The target is the bacterial Thoeris protein ThsB, a TIR-like domain-containing protein.

Target sequence: MGKKIFVSYKYWDSDVYAVPRITNGTAKVRDYVSWLENKFTDRTDHIYKGESDDEDLSERTDEYIWSQLKDRIYDSSITIVLISPNMKEPRRWEKSQWIPWEIAYSIRETTRNDYTSHANAILAVVLPDKWNSYGYYNSLPLFNILSKNIKNGYIPVVKWDDFKYNCDYYIEKAYSAQKRVPKYLLAKSV

Starting nanobody binder, numbered sequentially along the chain: QVQLVESGGGLVQTGDSLRLSCAASGRTFSISNMGWFRQAPGKERELVAAIILAFGVTYYADFAKGRFTISRDNAKNMLYLRMSSLKPEDTAVYYCAAETVPRGDEGYGTFNYWGQGTQVTVSS

Computed backbone of the complex, before any changes:
Amino acid sequence: MGKKIFVSYKYWDSDVYAVPRITNGTAKVRDYVSWLENKFTDRTDHIYKGESDDEDLSERTDEYIWSQLKDRIYDSSITIVLISPNMKEPRRWEKSQWIPWEIAYSIRETTRNDYTSHANAILAVVLPDKWNSYGYYNSLPLFNILSKNIKNGYIPVVKWDDFKYNCDYYIEKAYSAQKRVPKYLLAKSV
Amino acid sequence: QVQLVESGGGLVQTGDSLRLSCAASGRTFSISNMGWFRQAPGKERELVAAIILAFGVTYYADFAKGRFTISRDNAKNMLYLRMSSLKPEDTAVYYCAAETVPRGDEGYGTFNYWGQGTQVTVSS
């Protein structure tokens, strides 16, 4: 059975390094999502995008978009959070930004049609900045829910250069953390 | 293009309740957040309450907690502020505000559309 992966990311962040054979013009975090789609297209794998700006969601209310994103997360077993330099908008409340809610929804147990889903495994992948460097991460302010679940061990963190050559290994690390970390330690609030 | 029109202000006595209304029109699907602000003479404009539409989360300034309630009627594109236990210090012009964040943009964390304001005066 293939893996159903939800990818949570800052849609228009362009302060990332170019992805060979994918980036055309200014690099964007979306180029990394395209890389993931190309990597996981065989063997019944599926990539759900945490993007609010696809063609089907244009001109829809934020409430409708959120309902669609929740459905994508519900159908997935693992959430990959792409960390980029402008992932968090410091002038906006955390509760008004999409990524923290996508993480919160990934962690909750939800019952639909008499079935209760387990919390998704979550993996954080740090993208290289436009200088192909990771130094920005050392001082990056993270969403509170993300930083707390990294600290309690639920969310492993990996650099893109390590991840891209060993995707299965790091995905399995996230599943291992999901099974190991007690549920009462999870930060579930945005 | 979003237009906001407030109503429901007036003169009331200490301890009274009052409900402010705000009608939104135009490209209302683009609104991400709505809120109420107030400005008393000689003071800076301050947030009273806000609602984040996608997630239904409300935020209240400390002075508003327990006395004021923000709510929204999605079908009518109406925002409300129910104010109870009013005090003379609540006297101000109250503004409805909306924030639109273009999809894929950075978002500015500021309200970029404003109504004309409605006066609330609370007498002793």
């Amino acid at each position: 059975m293939g893996k159903k992966i939800f990818v949570s990311y800052k849609y228009w962040d362009s302060d990332v390094y170019a992805v060979p054979r994918i980036t055309n013009g200014t690099a964007k975090v979306r180029d990394y999502v395209s890389w993931l789609e190309n990597k996981f297209t065989d063997r019944t794998d599926h990539i759900y995008k945490g993007e609010s700006d696809d063609e089907d969601l244009s001109e829809r209310t934020d409430e409708y978009i959120w309902s669609q994103l929740k459905d994508r997360i519900y159908d997935s077993s693992i959430t990959i959070v792409l960390i980029s330099p402008n992932m968090k908008e410091p002038r906006r409340w955390e509760k008004s930004q999409w990524i923290p809610w996508e993480i919160a929804y990934s962690i909750r147990e939800t019952t639909r049609n008499d079935y209760t889903s387990h919390a998704n495994a979550i993996l954080a992948v740090v993208l290289p900045d436009k200088w192909n460097s990771y130094g920005y991460y050392n001082s990056l302010p993270l969403f509170n829910i993300l930083s707390k679940n990294i600290k309690n061990g639920y969310i492993p963190v990996v650099k893109w250069d390590d991840f891209k050559y060993n995707c299965d290994y790091y995905i399995e690390k996230a599943y291992s953390a999901q099974k190991r970390v007690p549920k009462y330690l999870l930060a579930k609030s945005v | 293009q979003v237009q906001l029109v407030e109503s429901g202000g007036g003169l009331v006595q200490t301890g009274d309740s009052l409900r402010l209304s705000c009608a939104a029109s135009g490209r209302t699907f683009s609104i991400s957040n709505m809120g109420w602000f107030r400005q008393a003479p000689g003071k800076e404009r301050e947030l009273v309450a806000a609602i984040i539409l996608a997630f239904g989360v409300t935020y209240y300034a400390d002075f508003a907690k327990g006395r004021f309630t923000i709510s929204r009627d999605n079908a009518k594109n109406m925002l409300y502020l129910r104010m109870s236990s009013l005090k003379p210090e609540d006297t101000a012009v109250y503004y409805c505000a909306a924030e639109t964040v273009p999809r894929g943009d950075e978002g500015y964390g500021t309200f970029n559309y404003w109504g004309q304001g409605t006066q609330v005066t609370v007498s002793s």

Every structure and every effect on binding described here is a computer prediction, not a measurement.

## Round 1: P102R

Problem. What happens when P102R puts an arginine in place of a proline in the binder's CDR3?

Solution. The modelled interface improves, and P102R enters the parent sequence, the best design so far. Neither residue holds a lasting contact with the target, but the neighbouring binder R103 gains one with target S52. The benefit may be indirect, since removing a proline frees the backbone to adjust.

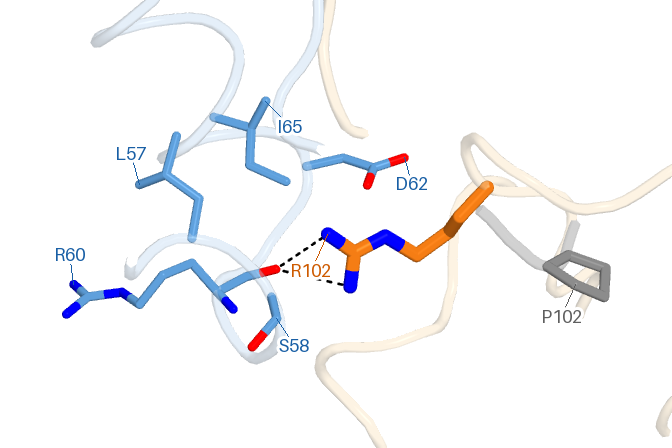
P102R near target R60, D62 and I65, with the old side chain gray, the new one orange and target residues blue. Throughout, dashed lines are the polar contacts of just the one model drawn; only those that persist from model to model count as bonds in the text.

## Round 2: I52L

Problem. I52L exchanges one hydrophobic isomer for another in CDR2. How does the design respond?

Solution. The modelled interface deteriorates sharply, so I52 stays. In the parent sequence it rests against target S96, whereas the variant cannot be placed reliably on the target. Leucine branches one carbon farther from the backbone, which suggests that shape matters here as well as hydrophobicity.

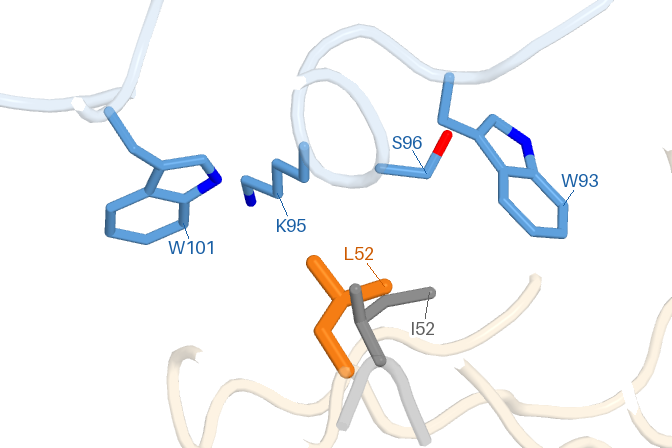
I52L beside target W93, K95 and S96.

## Round 3: L53R

Problem. What follows when L53R brings a positive charge into CDR2?

Solution. A large deterioration of the modelled interface rules this substitution out. Binder L53 only grazes target E63. An arginine could in principle pair with that acid, but the variant has no dependable pose, leaving no new contacts to explain the loss.

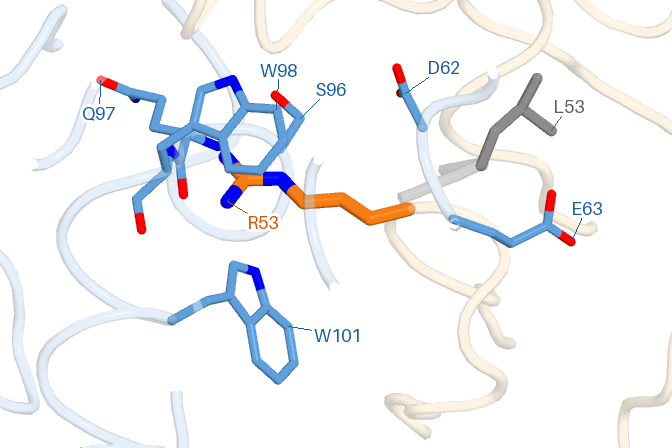
L53R with target D62, E63 and W98.

## Round 4: V57L

Problem. V57L lengthens a CDR2 side chain by one carbon. What is the effect?

Solution. The modelled interface deteriorates greatly, and the parent sequence stands. Valine lies against target K95 and W101, while leucine keeps only K95. Binder R103 also loses target S52 and comes near the like-charged target R30. The longer side chain probably fits poorly between K95 and W101.

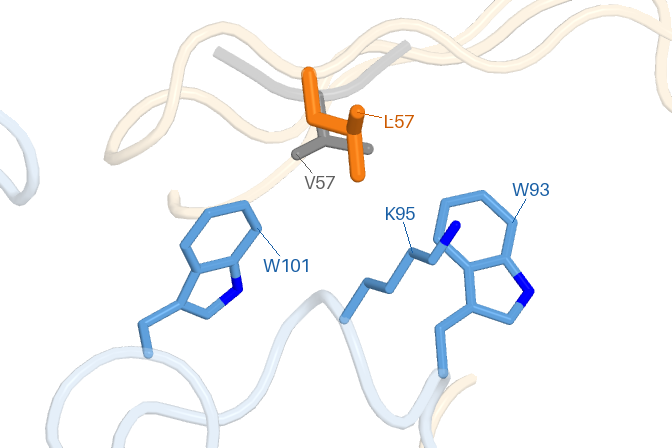
V57L next to target K95 and W101.

## Round 5: D105L and G109I

Problem. How does the design fare when D105L and G109I make CDR3 more hydrophobic?

Solution. Together they cause the modelled interface to deteriorate, and neither is kept. Binder position 105 brushes target W12 before and after. G109 skims target R92, and I109 extends this faint contact to target R91 and W93. The added hydrophobic surface seems to find no snug home, though the two effects cannot be separated.

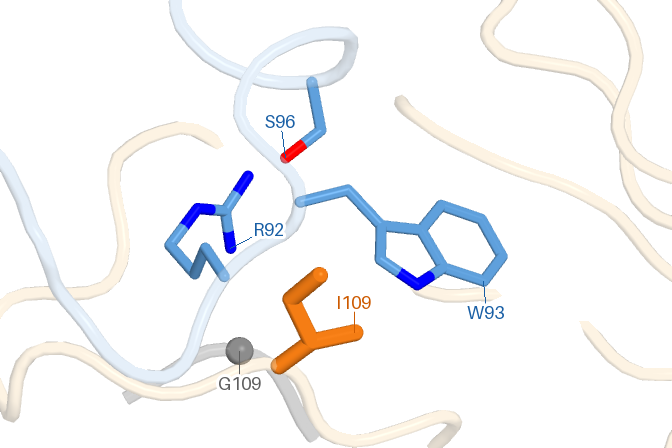
G109I near target R92, W93 and S96.

## Round 6: I31V and F55H

Problem. I31V trims a CDR1 side chain, and F55H puts a polar ring in CDR2. What results?

Solution. The modelled interface deteriorates, and both are dropped. Binder position 31 stays marginal to target D62. F55 nestles against target W66, W98 and W101; histidine meets and hydrogen-bonds to W66 and W101 but gives up W98. Binder V57 also loses target K95. A plausible reading is that hydrogen bonds do not repay the lost nonpolar contact, although I31V may contribute.

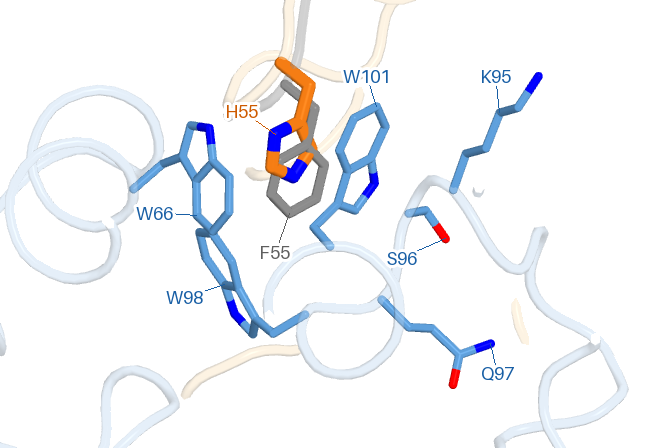
F55H among target W66, W98 and W101.

## Round 7: F29N and F55A

Problem. What comes of replacing two aromatic rings, through F29N in CDR1 and F55A in CDR2?

Solution. The deterioration in the modelled interface is severe, so both phenylalanines remain. In the parent sequence, F29 leans on target E59 and F55 on the target's cluster of W66, W98 and W101. The variant yields no trustworthy pose. Alanine is probably too small to span that cluster, but neither substitution is tested alone.

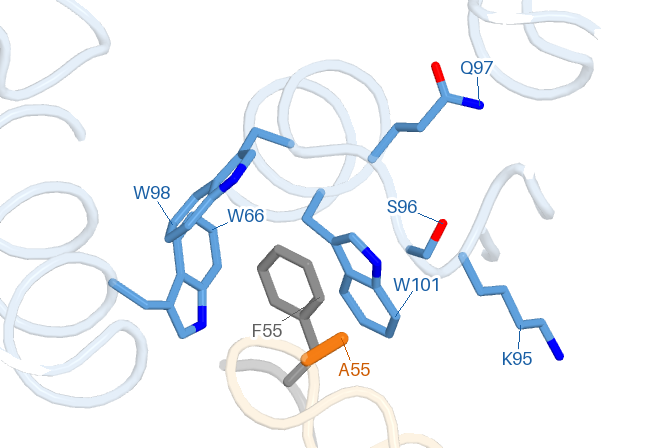
F55A, laid onto the parent sequence's pose, with target W66, W98 and W101.

## Round 8: G104T

Problem. G104T gives a CDR3 glycine a small polar side chain. How does it compare?

Solution. The modelled interface holds about level, and the substitution is not adopted. Glycine lightly touches target Y11 and W12. Threonine settles against Y11 and forms a backbone hydrogen bond with it, while binder R103 gains target W98. Losing glycine's flexibility may offset these new contacts.

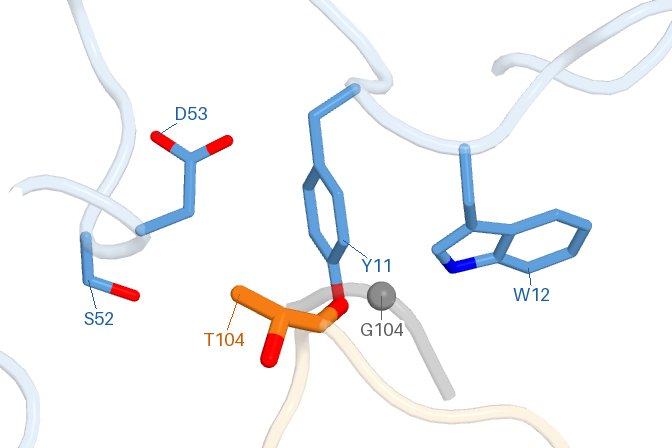
G104T beside target Y11 and W12.

## Round 9: G104L

Problem. What does the larger, nonpolar G104L do at the same position?

Solution. With leucine the modelled interface deteriorates, so glycine stays. Like threonine, it lies against target Y11, and binder R103 again reaches target W98, but this time R103 loses target S52. The extra bulk may disturb the surrounding loop.

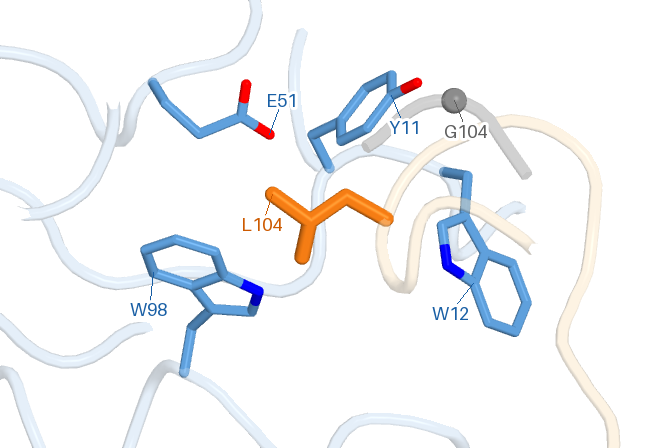
G104L near target Y11 and W12, with the old binder laid onto the new pose.

## Round 10: N33F and A54V

Problem. N33F in CDR1 and A54V in CDR2 both add hydrophobic bulk. What is the outcome?

Solution. The modelled interface deteriorates, and the pair is discarded. Binder N33 sits at the fringe of target R92 and S96, while F33 finds no consistent partner. V54 keeps alanine's contacts with target D62 and W98 and adds W66. That addition may reflect crowding, but this round cannot assign the loss to either substitution.

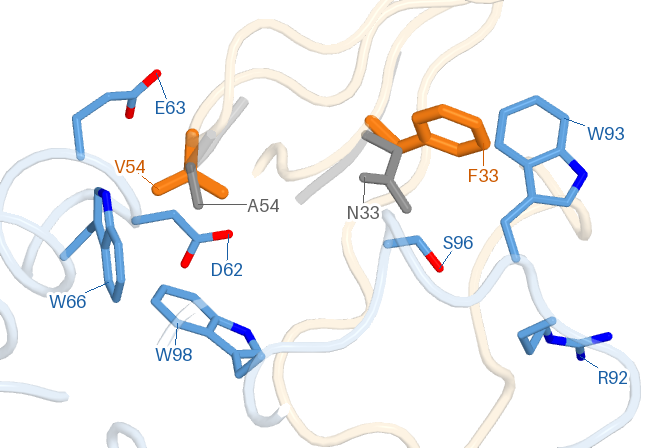
A54V and N33F with target D62, W66, R92, S96 and W98.

## Round 11: G104I and D105I

Problem. How do adjacent isoleucines in CDR3, from G104I and D105I, affect the design?

Solution. They make the modelled interface deteriorate and are not carried forward. Binder I104 presses on target W12, which glycine only brushes, while I105 loses aspartate's faint touch there. The pose shifts, and binder R103 leaves target S52. Two branched residues in a row may restrict the loop unfavourably.

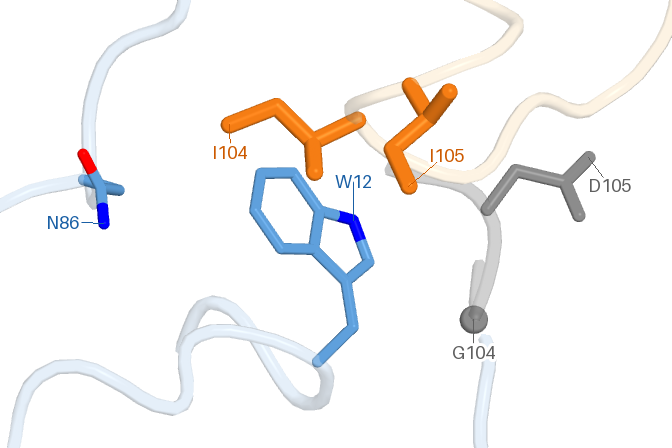
G104I and D105I near target W12 and N86, with the old binder laid onto the new pose.

## Round 12: Y59V and G104L

Problem. What happens when G104L in CDR3 is paired with Y59V in CDR2?

Solution. The modelled interface is essentially unchanged, and the parent sequence is retained. Binder Y59 rests on target W93, which valine scarcely reaches. L104 now lies against target W12, binder F55 gains target Q97, and binder R103 loses target S52. Since G104L alone is unfavourable, Y59V appears to compensate, suggesting that position 59 does not need an aromatic ring.

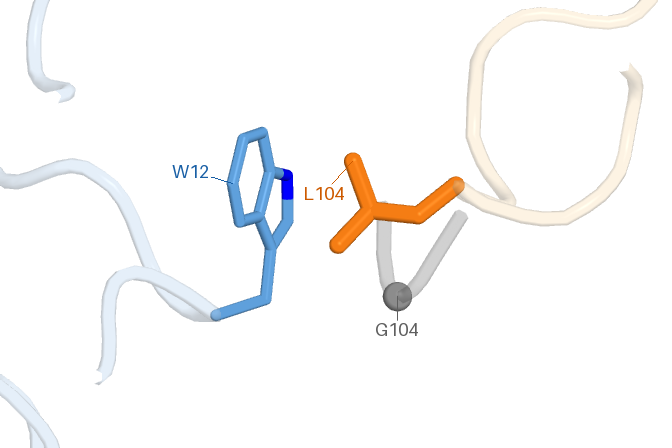
G104L beside target W12, with the old binder laid onto the new pose.

## Round 13: M34L and V57A

Problem. M34L replaces a CDR1 methionine while V57A shortens a CDR2 side chain. What follows?

Solution. This pair improves the modelled interface, and both join the parent sequence. Binder position 34 has no persistent target contact in either form. A57 still meets target K95 and W101, while binder F55 gains target Q97 and binder R103 loses target S52. Alanine may let CDR2 seat more comfortably, though an internal effect of M34L is also possible.

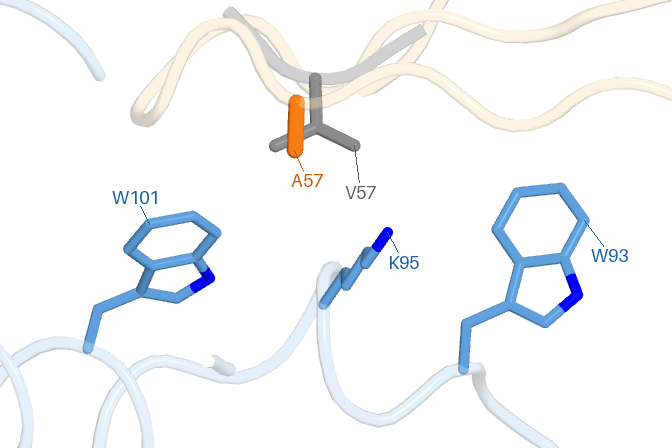
V57A with target W93, K95 and W101.

## Round 14: Y59I and Y108R

Problem. What is the effect of exchanging two tyrosines, through Y59I in CDR2 and Y108R in CDR3?

Solution. The modelled interface improves, so both are carried forward. Binder I59 preserves tyrosine's contact with target W93 and adds target K95, whose long carbon chain can suit an aliphatic neighbour. Position 108 merely trades a glancing contact with target R91 for one with R92. The contacts point toward Y59I, but its share is not isolated.

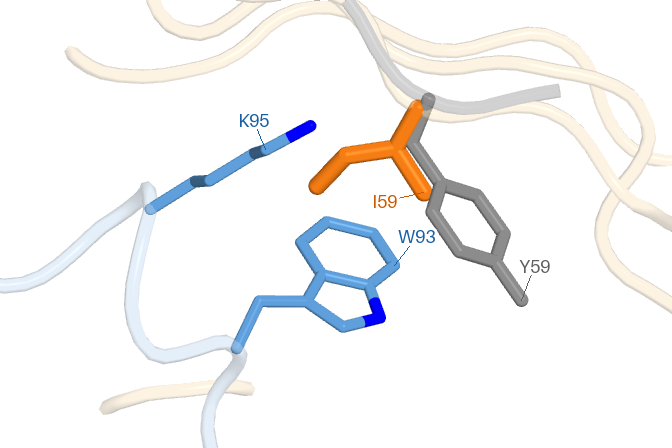
Y59I beside target W93 and K95.

## Round 15: F111Y

Problem. F111Y adds a hydroxyl to a CDR3 ring. How does the design respond?

Solution. There is no appreciable change in the modelled interface, and F111 stays. Either ring sits against target W93, so the hydroxyl seems tolerated. Binder E106 gains a contact with target W12 without evident benefit.

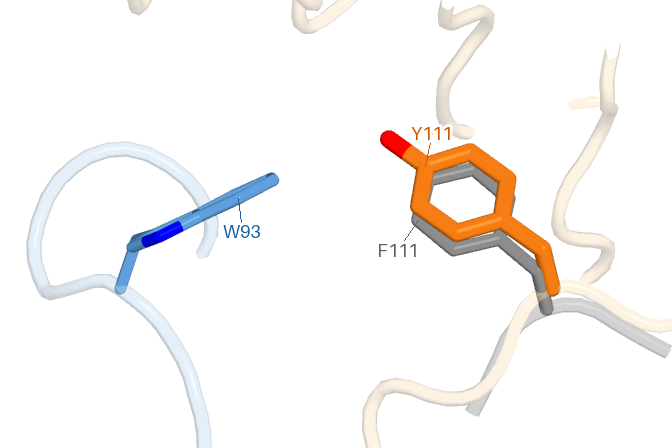
F111Y next to target W93.

## Round 16: N33S and A54T

Problem. N33S in CDR1 and A54T in CDR2 each introduce a hydroxyl. What results?

Solution. The modelled interface deteriorates steeply, and neither is adopted. Binder S33 loses asparagine's light contacts with target R92 and S96. T54 stays against target D62 and W98 and hydrogen-bonds to D62, but binder S32 loses its own hydrogen bond to that acid. Binder E106 also approaches the like-charged target E89. The exchanged bond and the repulsion may both matter, and either substitution could be responsible.

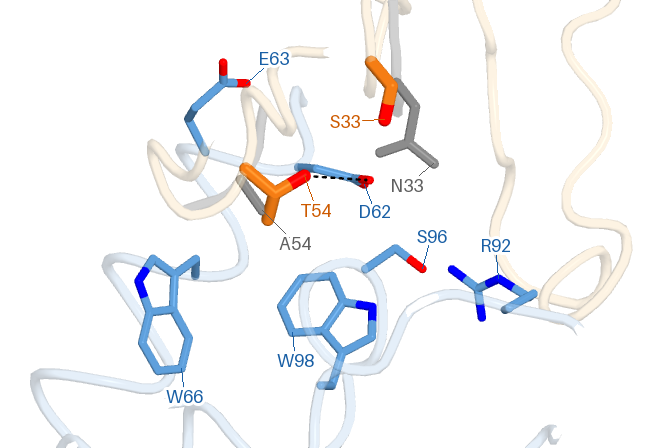
A54T and N33S with target D62, R92, S96 and W98.

## Round 17: A54V

Problem. What does A54V in CDR2 do on its own?

Solution. The modelled interface deteriorates, so alanine remains. Valine again adds target W66 to its contacts with D62 and W98. Binder T58 gains a backbone hydrogen bond to target K95 and binder E106 reaches target W12, but binder F29 comes away from target E59. Taken with rounds 10 and 16, this suggests that a branched residue at 54 crowds the site and displaces contacts nearby.

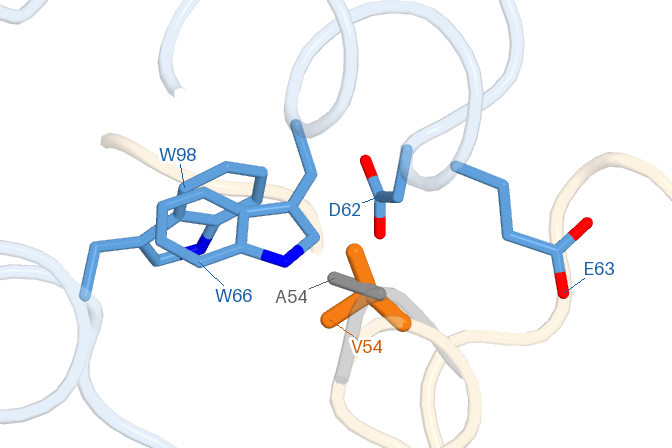
A54V near target D62, W66 and W98.

## Round 18: A57G

Problem. A57G takes a methyl group out of CDR2. How does the design fare?

Solution. The modelled interface deteriorates heavily, and the parent sequence keeps A57. Alanine touches both target K95 and W101, whereas glycine retains just a trace of the W101 contact. Binder E106 gains target W12, to no net advantage. The methyl probably fills a small space, and glycine may also loosen the loop.

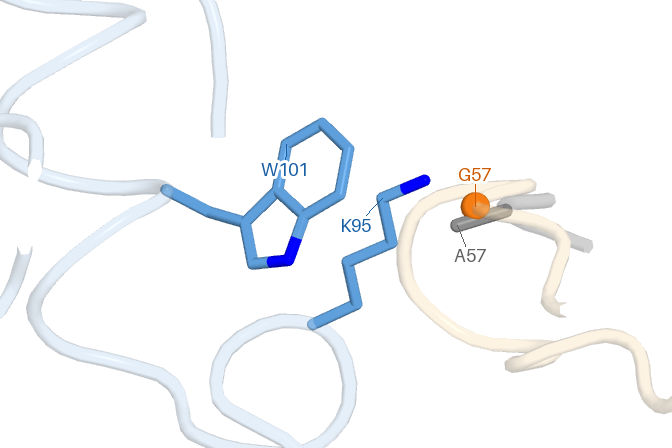
A57G beside target K95 and W101.

## The resulting design

The best design overall comes from round 14 and carries M34L, V57A, Y59I, P102R and Y108R. Its modelled interface is greatly improved over the start and is predicted with confidence.

Final sequence: QVQLVESGGGLVQTGDSLRLSCAASGRTFSISNLGWFRQAPGKERELVAAIILAFGATIYADFAKGRFTISRDNAKNMLYLRMSSLKPEDTAVYYCAAETVRRGDEGRGTFNYWGQGTQVTVSS

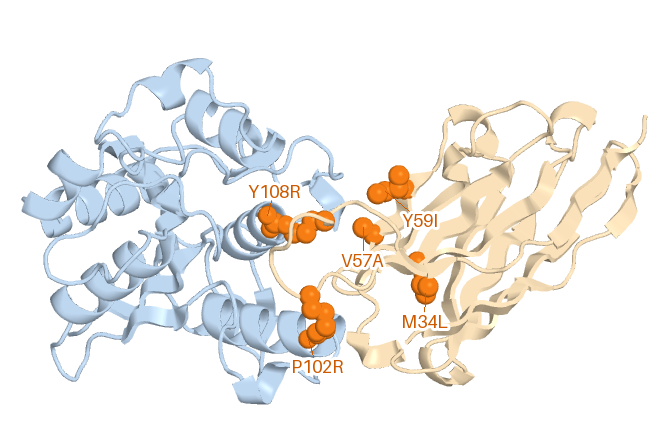
The whole final complex, with the target pale blue, the binder pale orange and the side chains that differ from the start as orange spheres.

## What this target wants

The predictions favor a closely fitted, nonpolar CDR2 against the target's tryptophans. Binder F55 spans target W66, W98 and W101, and binder I52 meets target W93, K95 and S96. Alanine suits position 54, against target D62 and W98, and position 57, against target K95 and W101.

Target W93 is also surrounded by binder L47, A50, I59 and F111. An aliphatic residue serves at 59, and either phenylalanine or tyrosine at 111. Along the target's acidic stretch, binder F29 rests on E59, binder S32 hydrogen-bonds to D62, and the binder's framework R72 forms a salt bridge with E63. Arginine is preferred to proline at binder position 102, apparently for an indirect reason.

The predictions disfavor leucine at 52, arginine at 53, branched residues at 54, and both leucine and glycine at 57. Replacing F55 also fares poorly, though only paired substitutions test it, and added hydrophobic bulk at 104, 105 and 109 brings no gain. On this surface, precise side-chain size and shape appear to matter more for predicted binding than additional contacts.